Q: The target is a DUF2158 domain-containing protein from Pseudomonadota: MNSSNLSTTDNTRPTAAFMRPGDRAKARVTGGVEFRAGDGPMIRIEPDYALELERAEMSMVVSWQEEGHPMNAAVPLVQFEEFVADGRIVIDA

The starting minibinder is: PPLTFHQKKFYLLVNLIDVVRGELDGGLDPLSEIKSKFNVLEAKFKAFEAEIPKLSEEGKRRVREAYEMAKEKLEELERKIEAAQ

A: All structures and outcomes here are computed predictions, not laboratory measurements.

Q: Does the binder mutation K8L enhance binding to the target?

A: No, it greatly reduces predicted binding. K8, on the binder's first helix, forms a salt bridge with target E66 and rests against M71. Leucine cannot supply that charge, which probably explains why the variant has no reliably modelled placement.

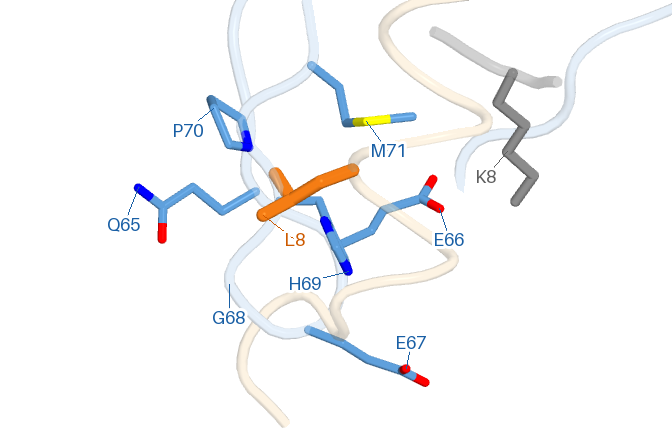
K8L is overlaid on the earlier pose near target E66 and M71, with the old side chain gray, the new orange and target residues blue. Throughout, dashed lines are the polar contacts of just the one model drawn; the description keeps to bonds found in a majority of the models.

Q: What is the expected affinity change for F5K+Y11I?

A: A decrease. In the parent sequence, the best design so far, F5 lies against target E66, E67 and H69, and binder Y11 against target P41. With both first-helix rings replaced, the binding arrangement becomes uncertain, and neither mutation can be blamed alone.

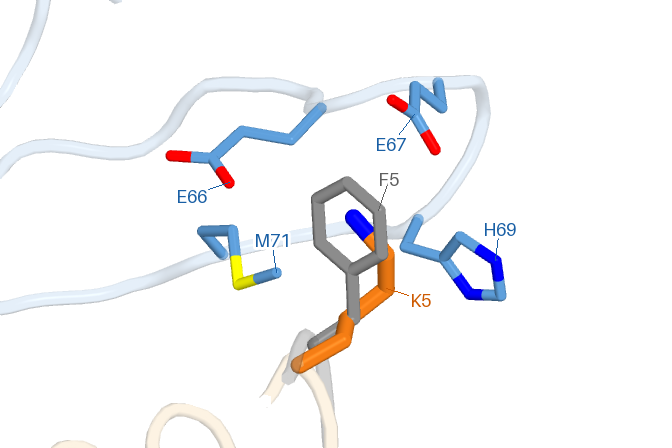
F5K is shown beside target E66, E67 and H69.

Q: How does F5I alone compare with the parent sequence?

A: It is predicted to outperform it by far, and becomes the new parent sequence. Isoleucine keeps target E66 and H69 while trading E67 for M71, which binder K9 now also touches. A compact, branched hydrophobic side chain seems to fit this patch better than a ring.

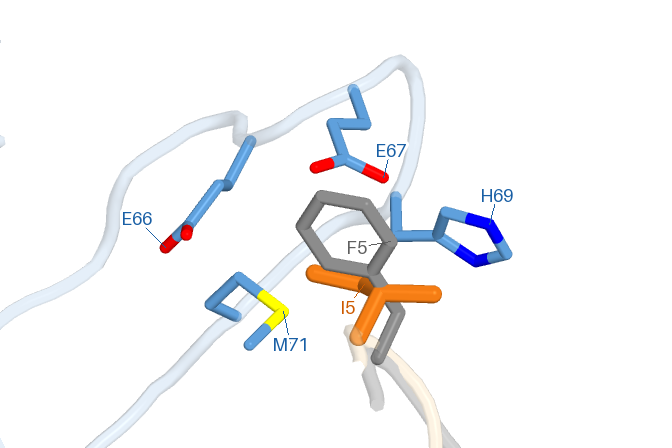
F5I is shown with target E66, H69 and M71.

Q: Which binds more strongly, I5F+D18L or the parent sequence?

A: The parent sequence, by a wide predicted margin. The restored phenylalanine touches target H69 and M71 but misses E66, while binder L18 settles against target G38, which aspartate only grazes. Binder K9 loses its hydrogen bond to target H69, and binder K73 its salt bridge to target D39. The previous round makes I5F the likelier cause.

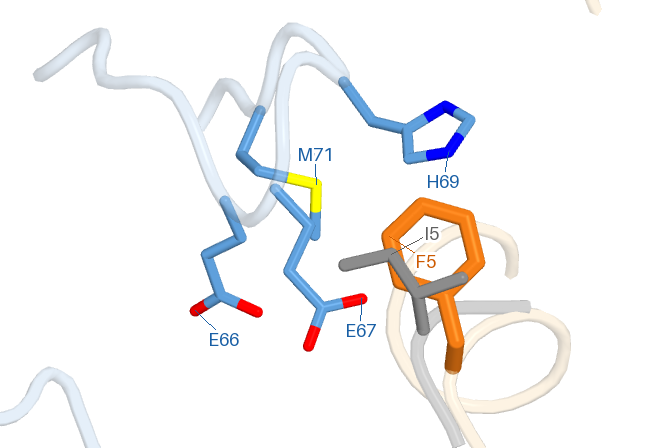
I5F is shown near target E66, H69 and M71.

Q: Is L3Y+M69S predicted to strengthen or weaken binding?

A: Neither; predicted binding stays about the same, so the parent sequence stands. Tyrosine at binder loop position 3 meets target P41 just as leucine does. On the third helix, serine gives up methionine's contacts with target D39 and G40, suggesting these contribute little.

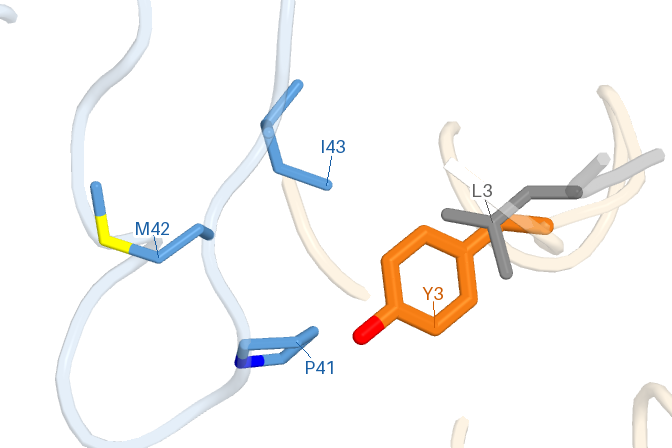
L3Y is shown beside target P41, M42 and I43.

Q: Briefly: I5Y+K9Q and binding?

A: The pair is predicted to impair it. Tyrosine retains only target H69 of isoleucine's partners. Glutamine stays against target M71 but hydrogen-bonds to the P70 backbone instead of H69. Binder L28 picks up target E57, while binder K73 loses its salt bridge. A ring again seems a poor fit at position 5, though K9Q may contribute.

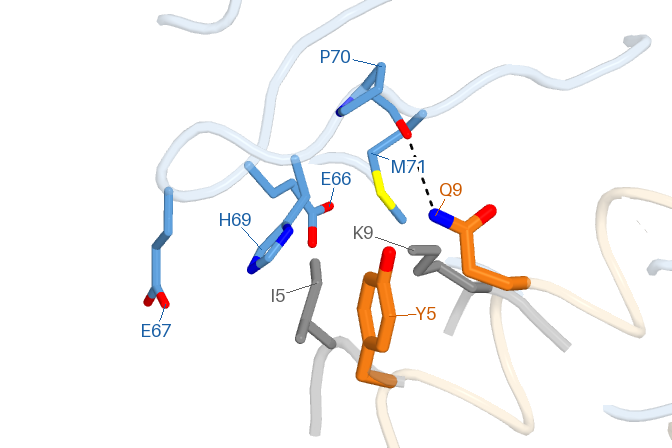
I5Y+K9Q is shown with target H69, P70 and M71.

Q: Does M69Q enhance binding?

A: No, modelled binding is essentially unaltered. Methionine lies against target D39 and G40, whereas the more polar glutamine only brushes G40. Binder K73's salt bridge to target D39 also disappears, so it looks dispensable.

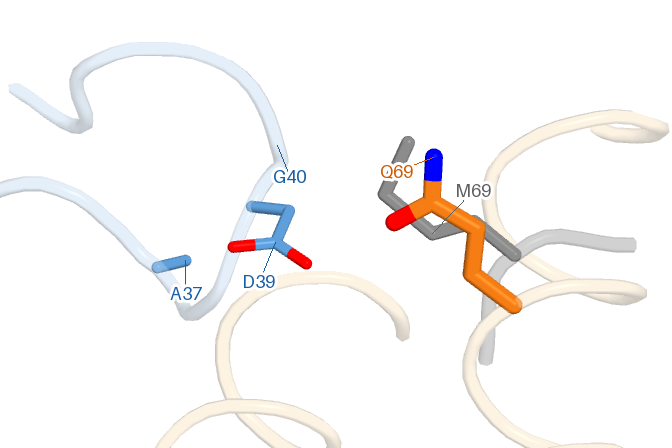
M69Q is shown near target D39 and G40.

Q: What affinity change is expected for I5T+L28S?

A: A decrease. Threonine keeps target H69 but loses E66 and M71. Binder loop position 28 makes no lasting target contact as either residue, which points toward I5T: threonine is branched like isoleucine, but perhaps too short and polar.

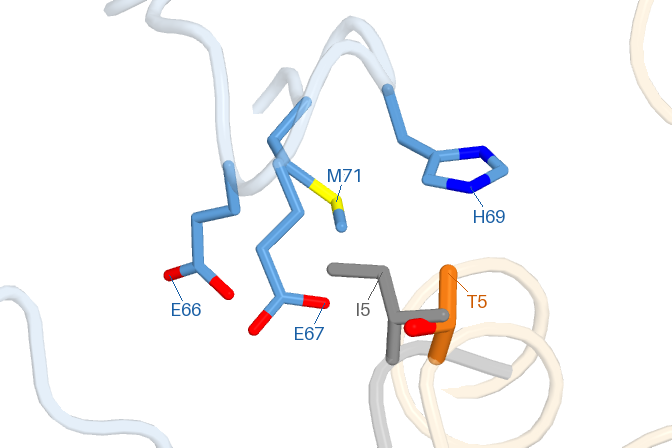
I5T is shown beside target E66, H69 and M71.

Q: How does L3V+L16R fare against the parent sequence?

A: It probably underperforms it. The shorter valine hardly reaches target P41. Arginine, on the first helix, keeps leucine's contacts with target A73 and A74 and adds a hydrogen bond to N72, while binder K8 gains one to the target's R44 backbone. Lost packing or the cost of partly burying a charge could outweigh those bonds.

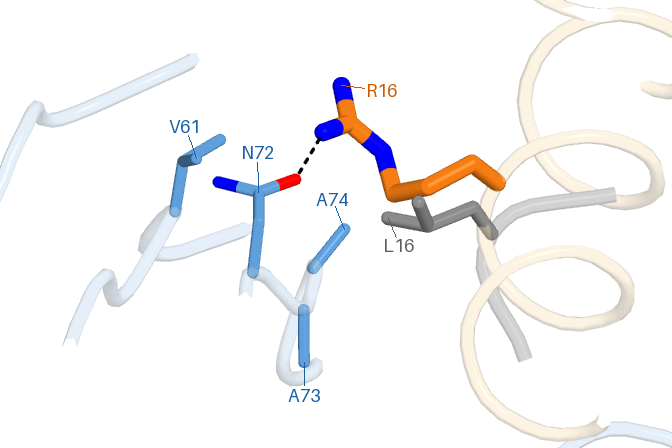
L16R is shown with target N72, A73 and A74.

Q: Rank V19D against the parent sequence: which binds more strongly?

A: The variant is predicted to be stronger, and it is carried forward. Aspartate preserves valine's contact with target A74 and adds a hydrogen bond to S59, whose hydroxyl plausibly favors a polar partner on the first helix. Binder N15 gains target A73, and binder E23 and L28 reach target E57, although binder K73's salt bridge goes.

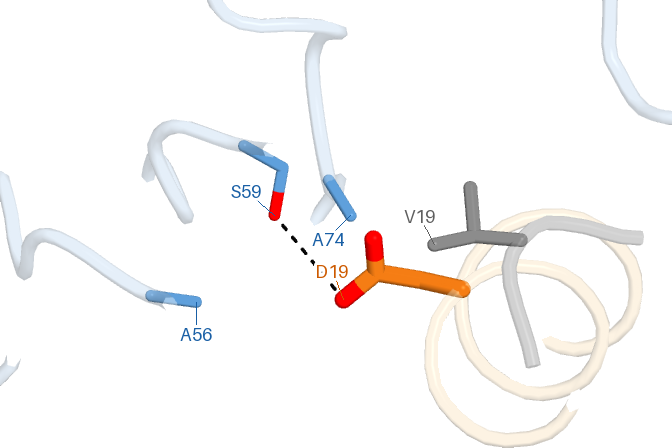
V19D is shown near target S59 and A74.

Q: Is L12N+N15T predicted to strengthen or weaken binding?

A: It is predicted to strengthen it, and both mutations join the parent sequence. Position 12 leaves target F35, I43, W64 and M71 for N72 and A73. Threonine at 15 keeps target A37, A74 and the hydrogen bond to A74's backbone, and exchanges A73 for F35. Binder Y11 gains target A37 and I43, while binder L3 loses target P41. Neighbors thus seem to cover some of the hydrophobic surface that leucine vacates, but neither mutation can take sole credit.

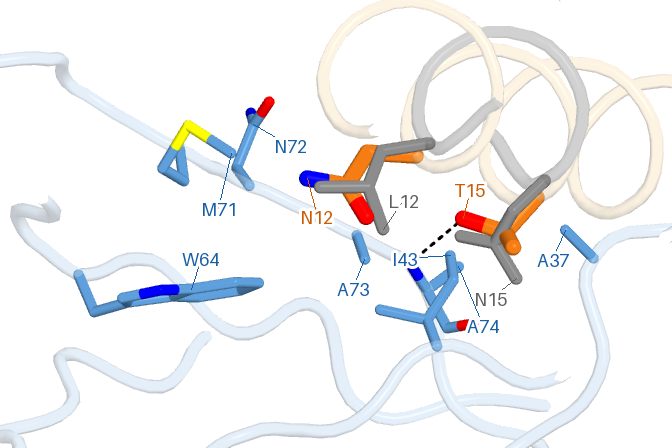
L12N+N15T is shown with target A37, W64, N72, A73 and A74.

Q: Briefly: T15V and binding?

A: It sharply impairs predicted binding. Valine is nearly threonine's shape but lacks its hydroxyl. It still touches target A37 and A74, yet loses F35 and the hydrogen bond to A74's backbone, and binder I5 slips off target M71. That bond probably anchors the helix to the target strand.

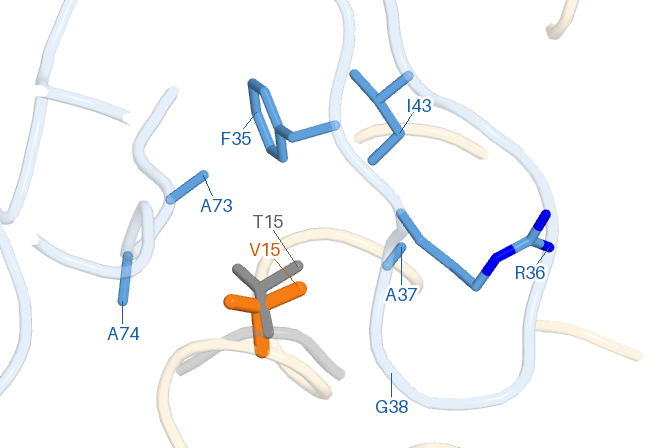
T15V is shown beside target F35, A37 and A74.

Q: Does D18Y enhance binding?

A: No, predicted binding hardly moves, and the mutation is not kept. Where aspartate skims target G38, tyrosine lies against it and hydrogen-bonds to D39, which binder M69 now also touches. The contacts don't explain why this closer fit to the target loop brings no benefit.

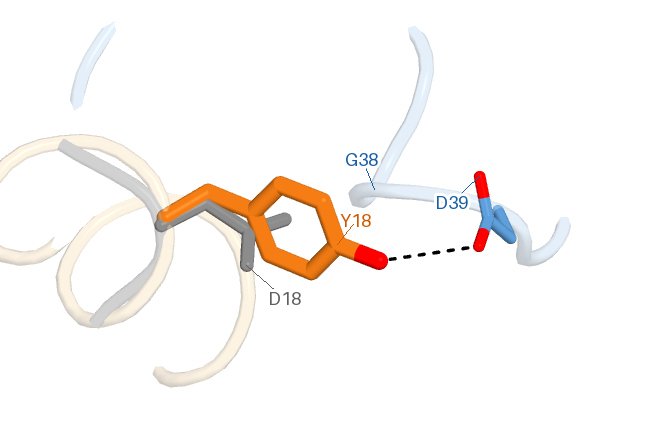
D18Y is shown with target G38 and D39.

Q: What is the expected affinity change for D19V+D29E?

A: A decrease. Valine keeps target A74 but cannot hydrogen-bond to S59. In the binder loop, D29 sits near the like-charged target E57, whereas glutamate has no persistent partner; binder L28 also loses target M58. Given the V19D round, the missing hydrogen bond is the likelier cause.

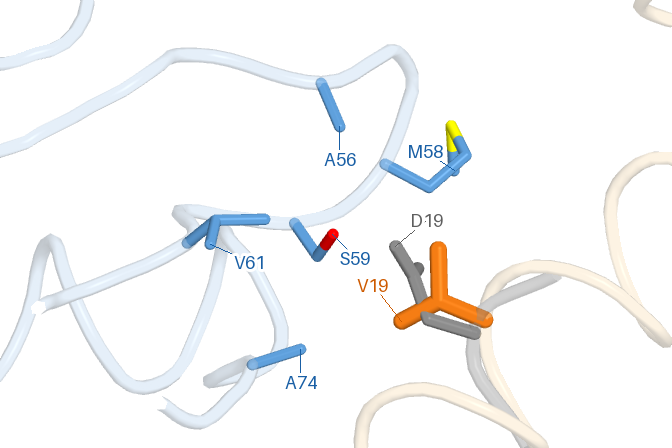
D19V is shown near target M58, S59 and A74.

Q: Evaluate I5N+Y11I against the parent sequence.

A: It is predicted to underperform badly, with no dependable placement on the target. In the parent sequence, I5 covers target E66, H69 and M71, and binder Y11 spans target A37, P41 and I43. Making one polar and the other smaller may undermine both patches, though their shares cannot be separated.

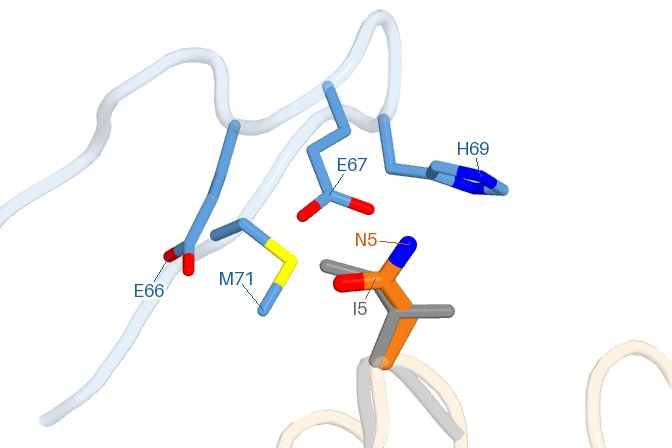
I5N is overlaid on the earlier pose beside target E66, H69 and M71.

Q: Which binds more strongly, L16P or the parent sequence?

A: The parent sequence is predicted to bind far more strongly. Leucine lies along target N72, A73 and A74; proline reaches only A74. Binder Y11 loses target A37 and I43, binder T15 loses target F35, and binder D18 nears the like-charged target D39. New hydrogen bonds from binder N12 and T15 to the target backbone do not compensate. Proline, lacking a backbone amide hydrogen, probably distorts the helix.

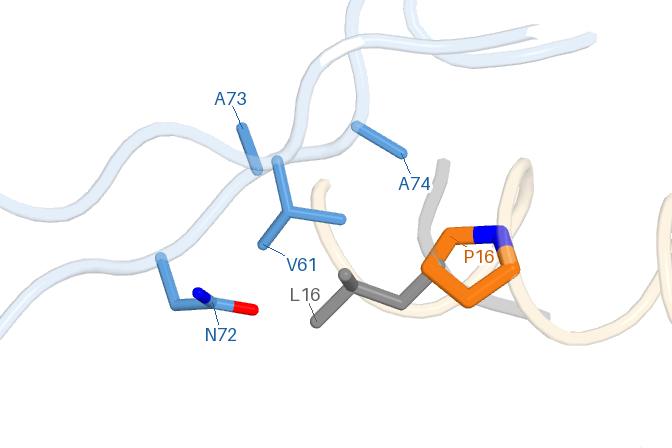
L16P is shown with target N72, A73 and A74.

Q: Is K8H predicted to strengthen or weaken binding?

A: It is predicted to weaken it severely, leaving the binder's position unresolved. Lysine pairs with target E66 and leans on M71. Histidine is shorter and mostly uncharged at neutral pH, so, like leucine, it presumably cannot replace that salt bridge.

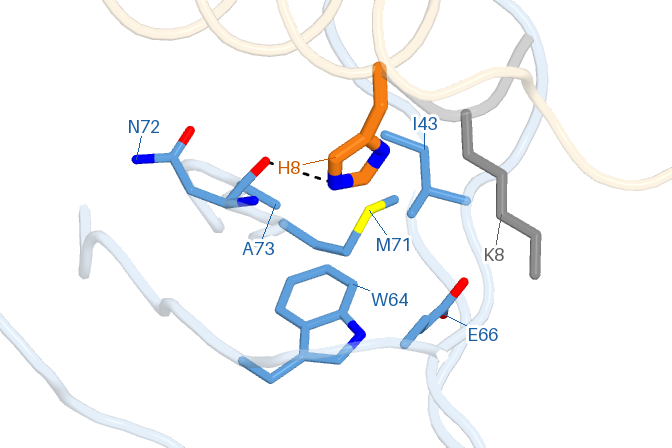
K8H is shown near target W64, E66 and M71.

Q: Briefly: L28E and binding?

A: No appreciable effect is predicted, so leucine stays. It rests against target E57 and M58, while glutamate gives up that packing and brings a negative charge near E57. These loop contacts may be exposed or flexible enough to tolerate the change.

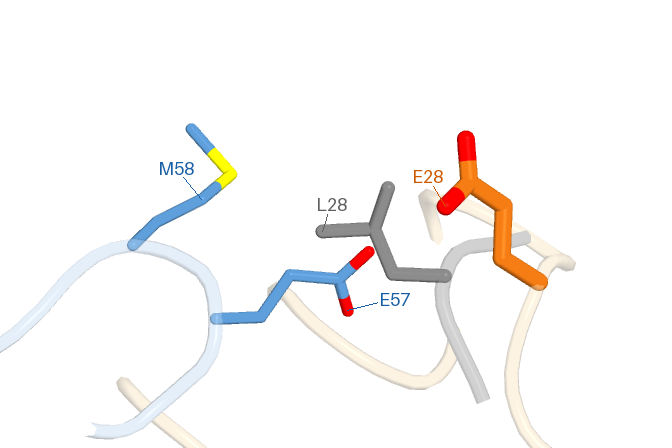
L28E is shown beside target E57 and M58.

Q: Does N12L+T15S enhance binding?

A: No, computed binding is about level, and the parent sequence stands. Leucine regains target F35, I43, W64 and M71 and keeps A73. Serine loses threonine's packing but preserves the hydrogen bond to target A74's backbone. Binder L3 and M69 gain contacts, binder Y11 trades target A37 for G40, and binder K9 loses its packing against target H69. Leucine's bulk may offset the smaller serine.

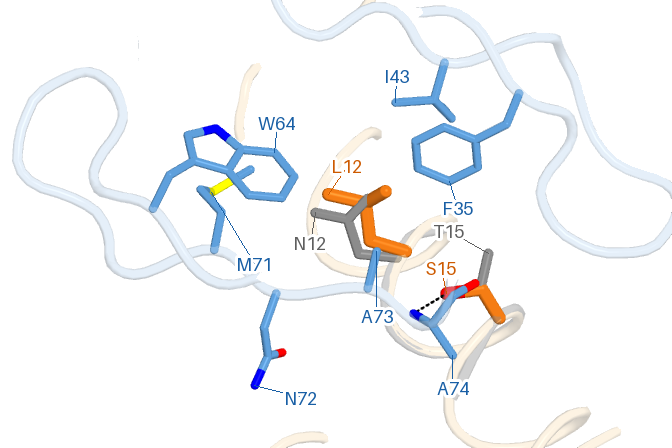
N12L+T15S is shown with target F35, I43, W64, M71 and A74.

Q: Which design ranks best overall?

A: The one carrying F5I+L12N+N15T+V19D, which has a confidently modelled interface and is predicted to bind far better than the start: PPLTIHQKKFYNLVTLIDDVRGELDGGLDPLSEIKSKFNVLEAKFKAFEAEIPKLSEEGKRRVREAYEMAKEKLEELERKIEAAQ

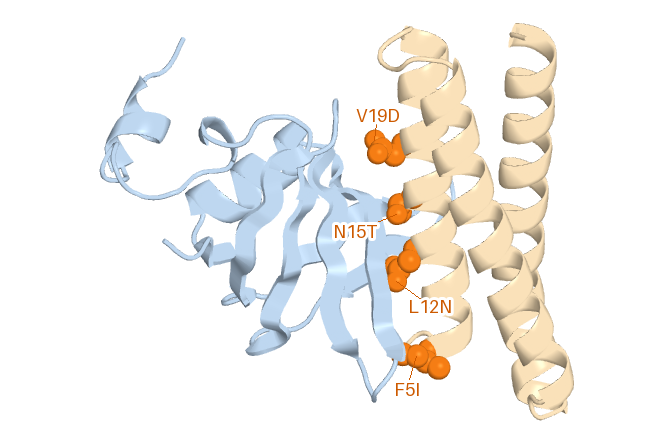
The whole final complex is shown with the target pale blue, the binder pale orange and side chains that differ from the start as orange spheres.

Q: What does this target want from a binder?

A: The predictions favor a helix laid against the target's strands, combining snug packing with well-placed polar groups. They favor lysine at binder position 8 for target E66, a small hydrogen-bonding side chain such as threonine at 15 for target A74's backbone, and aspartate at 19 for target S59. For packing, they prefer isoleucine at 5 and support keeping leucine at 16 and tyrosine at 11, although 11 changes only in paired mutations. Position 12 accepts asparagine alongside binder T15, or leucine alongside binder S15.

Binder positions 3, 18, 28 and 69 tolerate at least some substitutions. The predictions argue against aromatic or polar residues at 5, losing the charge at 8, removing the hydrogen bonds at 15 or 19, and putting proline in the middle of the binding helix.